The starting design is a 90-residue minibinder that lies against its target, a PUA domain-containing protein, mainly through two helices and the loop between them.

Target sequence: MGNRKLDLQKIRAIANYQFEHDVGGILFPDSVEVTYSKRTGRIRHIYYEGKLLATLRPRDGLFSLTVYGAKRLRMRLKPLRYRVVVEQGVEDFIRRGRSVFARHVVGVDVEIRPGNEVLVTSGEDALLAVGKAVLSGREMLAFKRGVAVKVRRGIGGEGV

Starting binder sequence: MKIYTKKEIEEFIEEEIEQINKGKDMSIKEKINEVAIYLKEDLPELIGIEEAEAYPSENGIIVYIVYNGKIFKIELYNDKGKVKLKIEEI

Structure prediction before any mutation:
């Protein structure tokens, strides 16, 4: 559909902007496949080895990540960059796609802002889920009530 | 802003389903969930959906949306390894 080399440069640049420098090359290897929105002609989905890595959001032009995409992102992002760390007692619920409550947050990247794509992890940095921050990182540490992260996809494949 | 018909809403969703069904190493459960996420997060921004709520069902996921004062029930289900759609105004 589009220019493959240019598309790859574009999605890598967006990832670097969204997260940090040099993320794009790790997140999106040379062999990724992109699809396009028929209505806008813009990139929509990015696949690697038959699995969906990321979806380009229509509103802000940033990525929503699958668990598979999040696994690749964390190859470059060291703890605690973009992490929300939960206590052991809730890990199984989070793996199943349940949202993270502030009272269960035991560590966090304090630079997270509401709306950021974030990685929900164990204390050992095991990936549990991916989702959208509702509270800032600072608020997650300060508050003991309310939803901290709206989980979109648990590592167990659930997100409803 | 344009107001979309039920058929046009269905076409938005069918396009997403078509793209998601291209995933060669994805389970049907993963595919259904990705379409449900589209309905809850992306489509609302595209066309102005007021509310979207998703519920598990026996054969997949049911999503209710509120759009232009109407309620649509959208069933996403497994049909021989592919995601299929049924939409009705209720």
């Amino acid at each position: 559909m589009g220019n493959r080399k240019l598309d790859l440069q574009k999605i890598r640049a967006i990832a670097n902007y969204q997260f940090e420098h040099d993320v794009g090359g790790i997140l999106f290897p040379d062999s990724v496949e992109v699809t396009y929105s028929k209505r806008t002609g813009r990139i929509r989905h990015i696949y690697y080895e038959g699995k969906l890595l990321a979806t380009l959001r229509p509103r802000d032009g940033l990525f929503s990540l699958t668990v598979y995409g999040a696994k690749r992102l964390r190859m470059r992002l060291k703890p605690l960059r973009y992490r929300v760390v939960v206590e052991q007692g809730v890990e199984d619920f989070i793996r199943r796609g349940r949202s993270v409550f502030a009272r269960h947050v035991v560590g966090v990247d304090v630079e997270i802002r509401p709306g950021n794509e974030v990685l929900v992890t164990s204390g050992e940095d095991a990936l549990l889920a991916v989702g959208k921050a509702v509270l800032s990182g600072r608020e997650m540490l300060a508050f003991k009530r309310g939803v901290a992260v709206k989980v979109r996809r648990g590592i167990g494949g659930e997100g409803v | 802003m344009k107001i979309y018909t039920k058929k046009e809403i269905e076409e938005f969703i069918e396009e997403e389903i078509e793209q998601i069904n291209k995933g060669k190493d994805m389970s049907i459960k993963e595919k259904i969930n990705e379409v449900a996420i589209y309905l809850k997060e992306d489509l609302p921004e595209l066309i102005g959906i007021e509310e979207a709520e998703a519920y598990p069902s026996e054969n997949g996921i049911i999503v209710y949306i509120v759009y232009n004062g109407k309620i649509f029930k959208i069933e996403l289900y497994n049909d021989k390894g592919k995601v299929k759609l049924k939409i009705e105004e209720i």

The first helix faces target Lys38, Arg39, Arg44 and His45, and the loop runs along target Gly50 to Leu52. The second helix meets target Arg44, Pro58, Arg59, Arg152 and Arg153. Every structure and effect on binding here is computed, not measured. Each new design makes substitutions in the best binder so far, called the incumbent.

Problem: Does p.Glu34Gln with p.Glu41Asp and p.Leu46Tyr improve binding?

Solution: No, predicted binding declines sharply. Binder Gln34 lacks glutamate's salt bridge to target Arg153, and the shorter Asp41 hardly reaches target Arg152. Binder Tyr46 still rests on target Pro58. The two lost charge pairs are plausible causes.

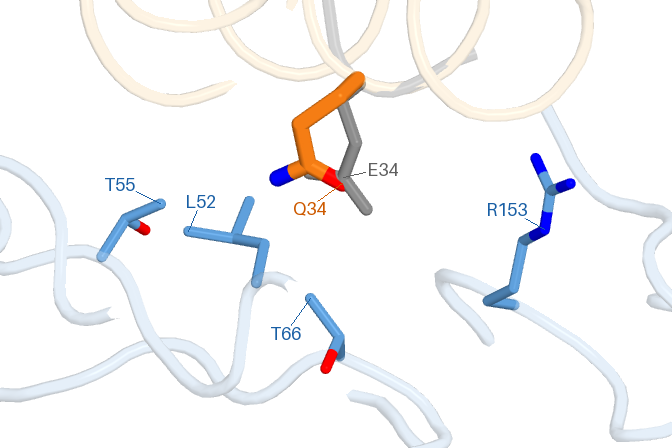
p.Glu34Gln near target Leu52 and Arg153, with the old side chain gray, the new one orange and target residues blue. Each close-up shows one of several predicted models, with close polar atoms joined by dashes; some don't hold up in repeat predictions, and the text doesn't count them.

Problem: Is binding preserved with p.Glu11Lys, p.Phe12His, p.Glu15Gln and p.Lys29Leu?

Solution: No, it is predicted to be greatly reduced. Binder His12 adds a hydrogen bond to target Arg39, but Gln15 gives up its hold on target Lys38 and the salt bridge to Arg39. Binder Leu29 cannot pair with target Glu158, and Lys11 makes no lasting contact.

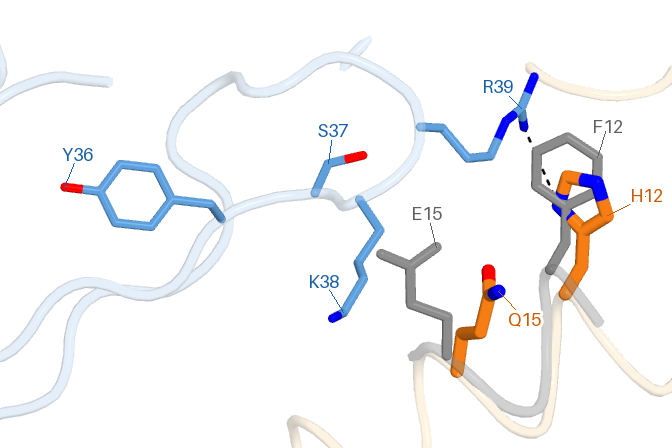
p.Glu15Gln and p.Phe12His near target Lys38 and Arg39.

Problem: Where does p.Glu15Met with p.Glu41Val and p.Asp42Glu land relative to the incumbent?

Solution: Far below it, by prediction. Binder Met15 and Val41 touch target Arg39 and Arg152, respectively, but cannot form salt bridges. Binder Glu42 keeps the bridge to target Arg44 while losing contact with Pro58. Stripping acids from this basic surface probably hurts.

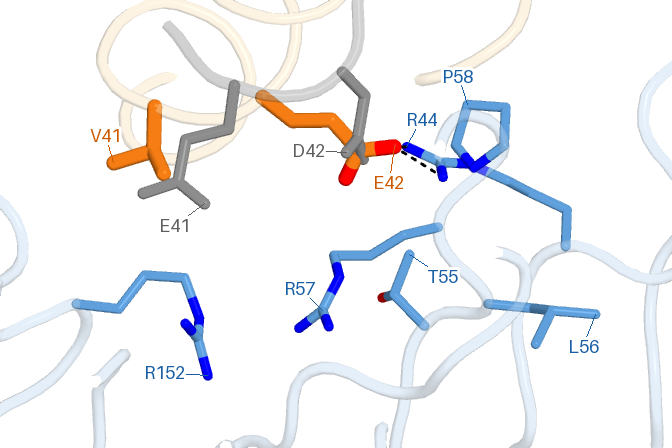
p.Asp42Glu and p.Glu41Val near target Arg44, Pro58 and Arg152.

Problem: Does p.Leu46Ile improve binding?

Solution: Yes, predicted binding improves, and this design becomes the incumbent. Both side chains, in the second helix, lie against target Pro58. Elsewhere, binder Asn33 gains a hydrogen bond to target Arg152's backbone, and binder Glu15 loses its bridge to target Arg39. These shifts do not clearly explain the gain.

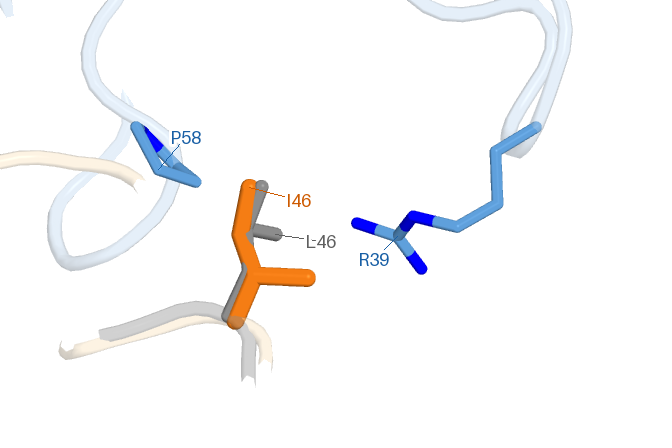
p.Leu46Ile near target Arg39 and Pro58.

Problem: Is binding preserved with p.Glu15Asp, p.Asp25Asn and p.Tyr38Phe?

Solution: Yes, it is predicted to be essentially preserved, so the incumbent stays. Binder Asp15 still hydrogen-bonds to target Lys38's backbone. In the loop, Asn25 trades a salt bridge with target Lys51 for a hydrogen bond to Glu49's backbone. Binder Phe38 only grazes target Arg44.

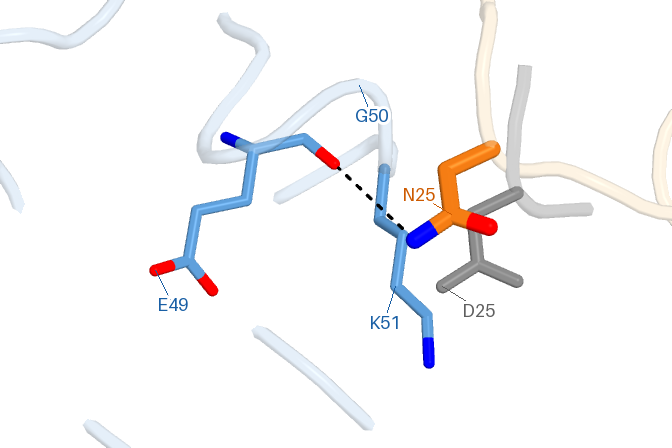
p.Asp25Asn near target Glu49, Gly50 and Lys51.

Problem: Where does p.Asp25Asn alone land?

Solution: On par in the prediction, and it is not kept. The same trade occurs, and the backbone bond to target Gly50 survives, suggesting that this position needs no negative charge.

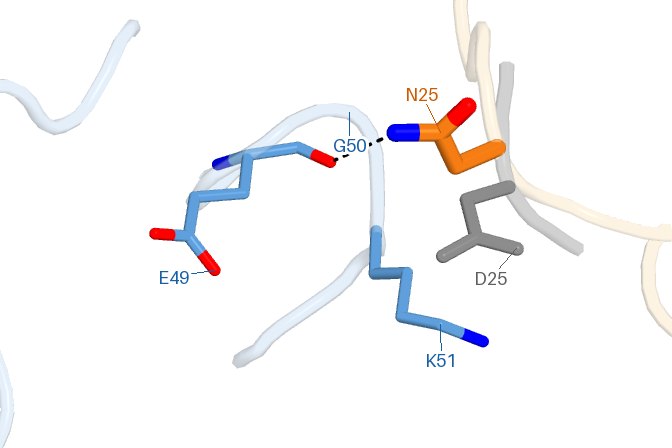
p.Asp25Asn beside target Glu49, Gly50 and Lys51.

Problem: Does p.Asp42Ile improve binding?

Solution: No, computed binding falls steeply. Isoleucine contacts target Arg57 and Pro58, but the salt bridge to Arg44 disappears, as does binder Lys29's bridge to target Glu158. This lone substitution suggests that nonpolar contact cannot replace the aspartate's charge pairing.

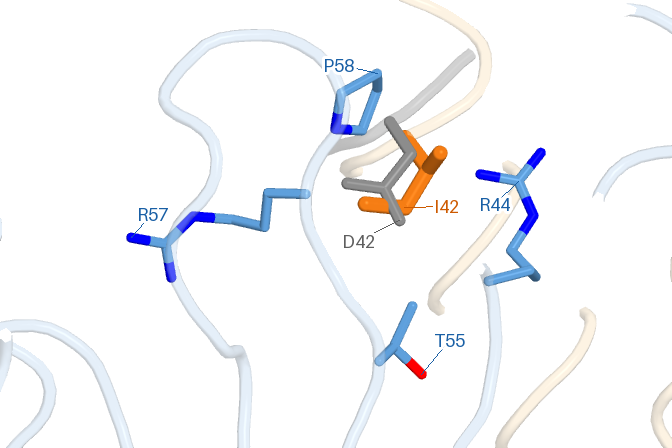
p.Asp42Ile near target Arg44, Arg57 and Pro58.

Problem: Is binding preserved with p.Phe12Leu, p.Glu15Asp, p.Asp25Asn and p.Glu45Asp?

Solution: Preserved and improved, by prediction, so all four carry forward. Binder Leu12 keeps contact with target Arg39, Asp45 gains a salt bridge to target Arg59, and Gln19 settles against target Thr35 and Arg44. Binder Asp15 and Asn25 behave much as before, when they brought no gain. That points toward position 12 or 45 without isolating either.

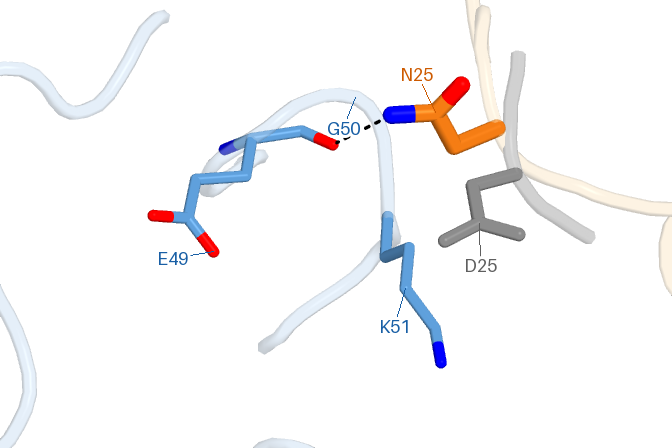
p.Asp25Asn with target Glu49, Gly50 and Lys51.

Problem: Where does the design with p.Glu16Ser, p.Met26Asp, p.Tyr38Arg and p.Glu41Asp land?

Solution: Far below the incumbent in predicted binding. Binder Ser16 loses glutamate's bonds to target Arg44 and His45, and Asp41 scarcely reaches target Arg152. Binder Asp26 swaps nonpolar contact with target Leu52 for a bond to its backbone. Binder Arg38 brings positive charge beside target Arg44 and Arg152, where repulsion is likely.

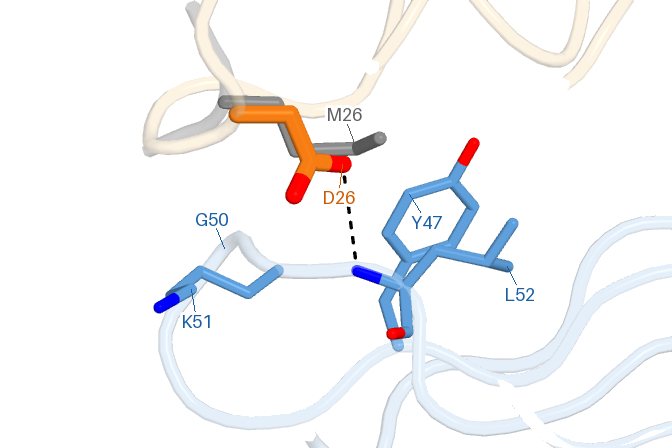
p.Met26Asp near target Lys51 and Leu52.

Problem: Does p.Tyr38Phe alone improve binding?

Solution: No, predicted binding is on a par, and tyrosine stays. Removing the hydroxyl loosens contact with target Arg44, apparently at little cost.

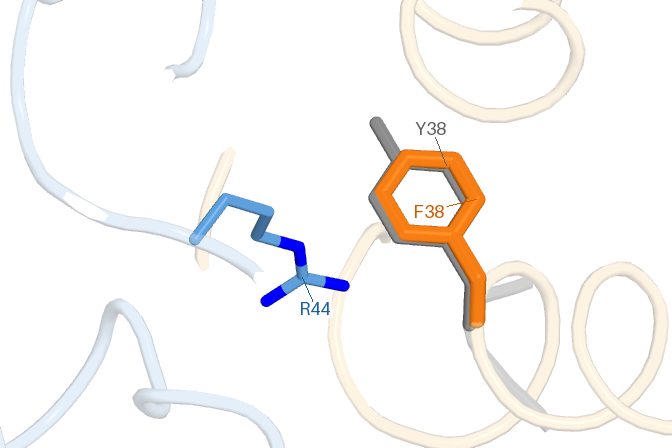
p.Tyr38Phe near target Arg44.

Problem: Is binding preserved with p.Asp15Met, p.Lys24Glu, p.Asp42Leu and p.Ile46Ala?

Solution: No, it is expected to drop heavily. The binder cannot be placed reliably, so its new contacts are unknown. Losing binder Asp42, the partner of target Arg44, is a likely contributor, given the result with isoleucine.

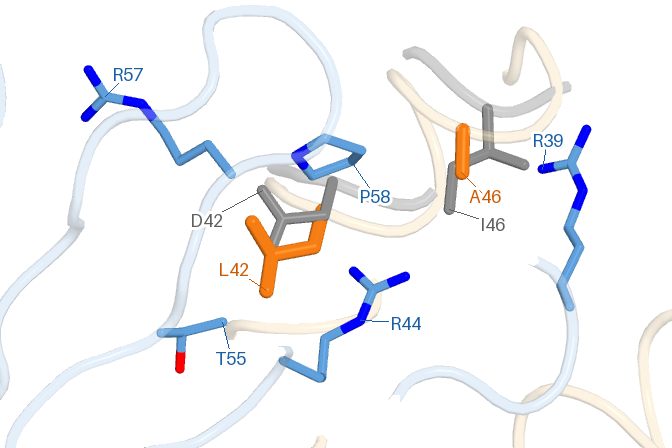
p.Asp42Leu and p.Ile46Ala near target Arg39, Arg44 and Pro58.

Problem: Where does p.Glu11Asp land?

Solution: Level with the incumbent in the model, and it is not adopted. Neither acid at this first-helix position makes lasting contact with the target.

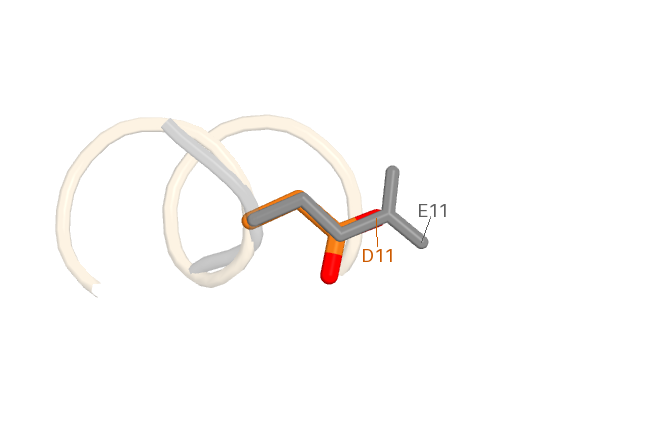
p.Glu11Asp, with no target residue close enough to draw.

Problem: Does p.Asp45Phe with p.Leu85Gln and p.Ile87Leu improve binding?

Solution: Yes, predicted binding improves, making this the incumbent. Binder Phe45 gives up the salt bridge to target Arg59 and lies against both Pro58 and Arg59. Aromatic rings suit proline and the flat face of arginine, which may explain the gain. Binder positions 85 and 87, on a strand, make no lasting target contact, but could contribute indirectly.

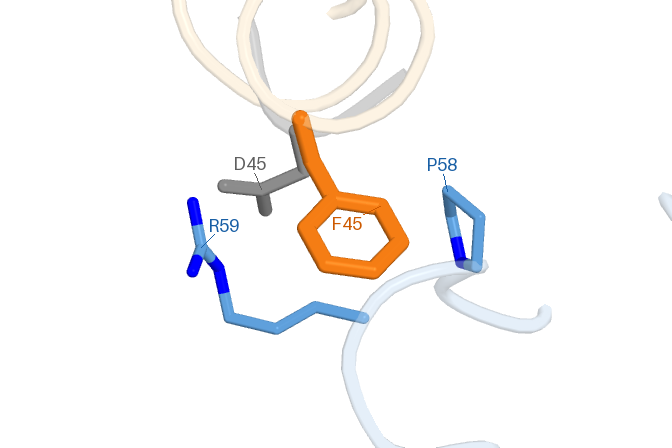
p.Asp45Phe near target Pro58 and Arg59.

Problem: Is binding preserved with p.Gln19Phe, p.Asn33Tyr, p.Phe45Glu and p.Ile46Glu?

Solution: No, the predicted loss is large. Binder Phe19 cannot make glutamine's hydrogen bonds to target Thr35 and Tyr36's backbone. Binder Glu45 and Glu46 largely abandon target Pro58. Binder Tyr33 adds contacts around target Arg153 and Glu158, evidently without making up the difference.

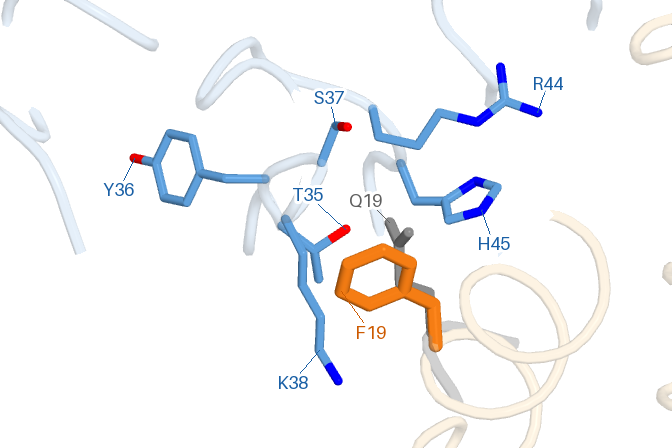
p.Gln19Phe near target Thr35, Tyr36 and His45.

Problem: Where does p.Asp15Glu with p.Asn25Asp and p.Ile46Ala land?

Solution: On par by prediction, leaving the incumbent in place. Binder Glu15 keeps the bond to target Lys38's backbone, and Asp25 regains the bridge to target Lys51 but loses the bond to Gly50. Binder Ala46 leaves target Pro58, so a bulky side chain there seems dispensable in this setting, perhaps because binder Phe45 is present.

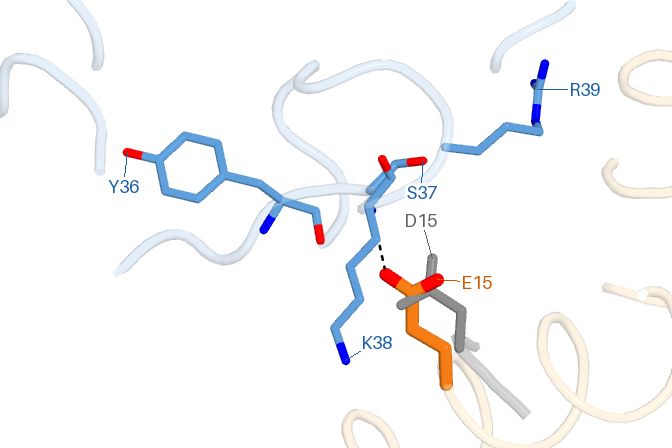
p.Asp15Glu near target Lys38 and Arg39.

Problem: Does p.Glu18Asp improve binding?

Solution: No, computed binding is about the same, and glutamate stays. The shorter acid loses the first helix's salt bridge to target Lys38, which therefore seems to matter little.

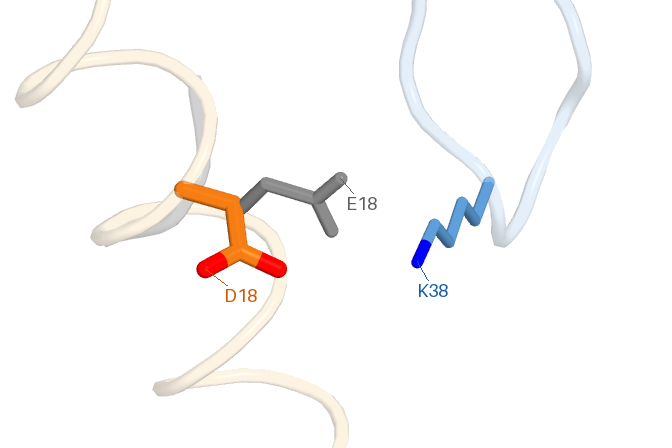
p.Glu18Asp near target Lys38.

Problem: Is binding preserved with p.Asn25Arg, p.Met26Phe and p.Phe45Met?

Solution: No, predicted binding is reduced. Binder Arg25 pairs with target Glu49 but sits near positively charged Lys51. Binder Phe26 extends the contact from target Leu52 to Tyr47 and Tyr68, while Met45 loses target Pro58. Repulsion or that lost contact could be responsible.

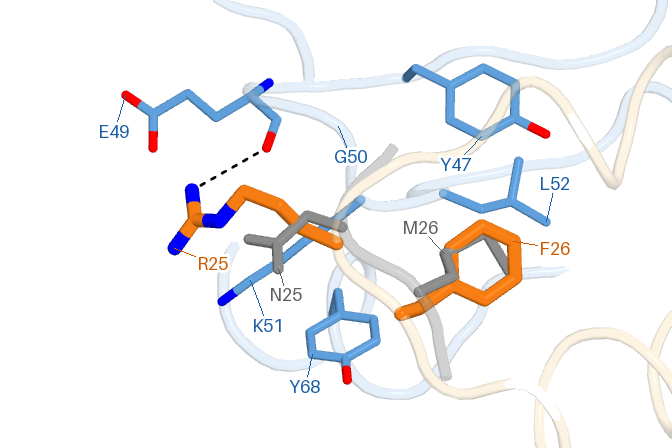
p.Asn25Arg and p.Met26Phe near target Glu49, Lys51, Leu52 and Tyr68.

Problem: Where does the design with p.Ile20Met, p.Asn33Asp, p.Ile37Leu and p.Glu41Lys land?

Solution: Below the incumbent in predicted binding. Binder Met20 adds contact with target Leu52, and Asp33 shifts toward target Arg153, which binder Leu37 and Glu34 release. Binder Lys41 forfeits the bridge to target Arg152 and approaches Lys150, so the charge reversal is a reasonable suspect.

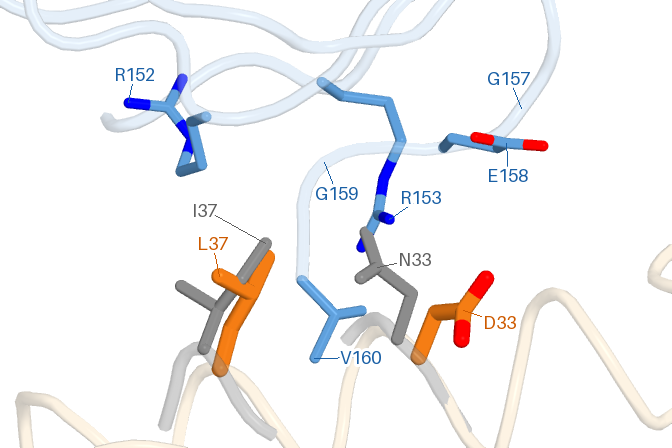
p.Asn33Asp and p.Ile37Leu near target Arg152, Arg153 and Val160.

The best design overall carries p.Phe12Leu, p.Glu15Asp, p.Asp25Asn, p.Glu45Phe, p.Leu46Ile, p.Leu85Gln and p.Ile87Leu. It is predicted to bind far better than the start, with a confidently modelled interface.

Final binder sequence: MKIYTKKEIEELIEDEIEQINKGKNMSIKEKINEVAIYLKEDLPFIIGIEEAEAYPSENGIIVYIVYNGKIFKIELYNDKGKVKQKLEEI

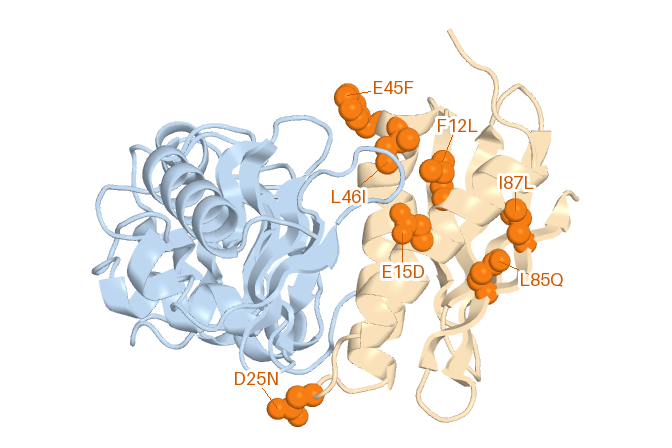
The final complex, with the target pale blue, the binder pale orange and side chains that differ from the start as orange spheres.

Against this largely basic surface, the predictions favor well-placed acids. The clearest is binder Asp42, paired with target Arg44. They also favor glutamates at binder positions 16, 34 and 41, facing target Arg44, Arg153 and Arg152, either acid at 15 beside target Lys38, and Gln19 bonded to target Thr35 and Tyr36. That evidence comes from combined substitutions.

Around target Pro58, the predictions favor nonpolar side chains: isoleucine over leucine at binder position 46, and probably phenylalanine at 45. The best design also keeps Met26 against target Leu52 and Ile37 against target Arg152 and Arg153. Binder positions 11, 18, 25 and 38 tolerate conservative changes. The predictions argue against a nonpolar residue at 42 and, less directly, against shortening Glu41 or placing positive charge beside the target's arginines and lysines.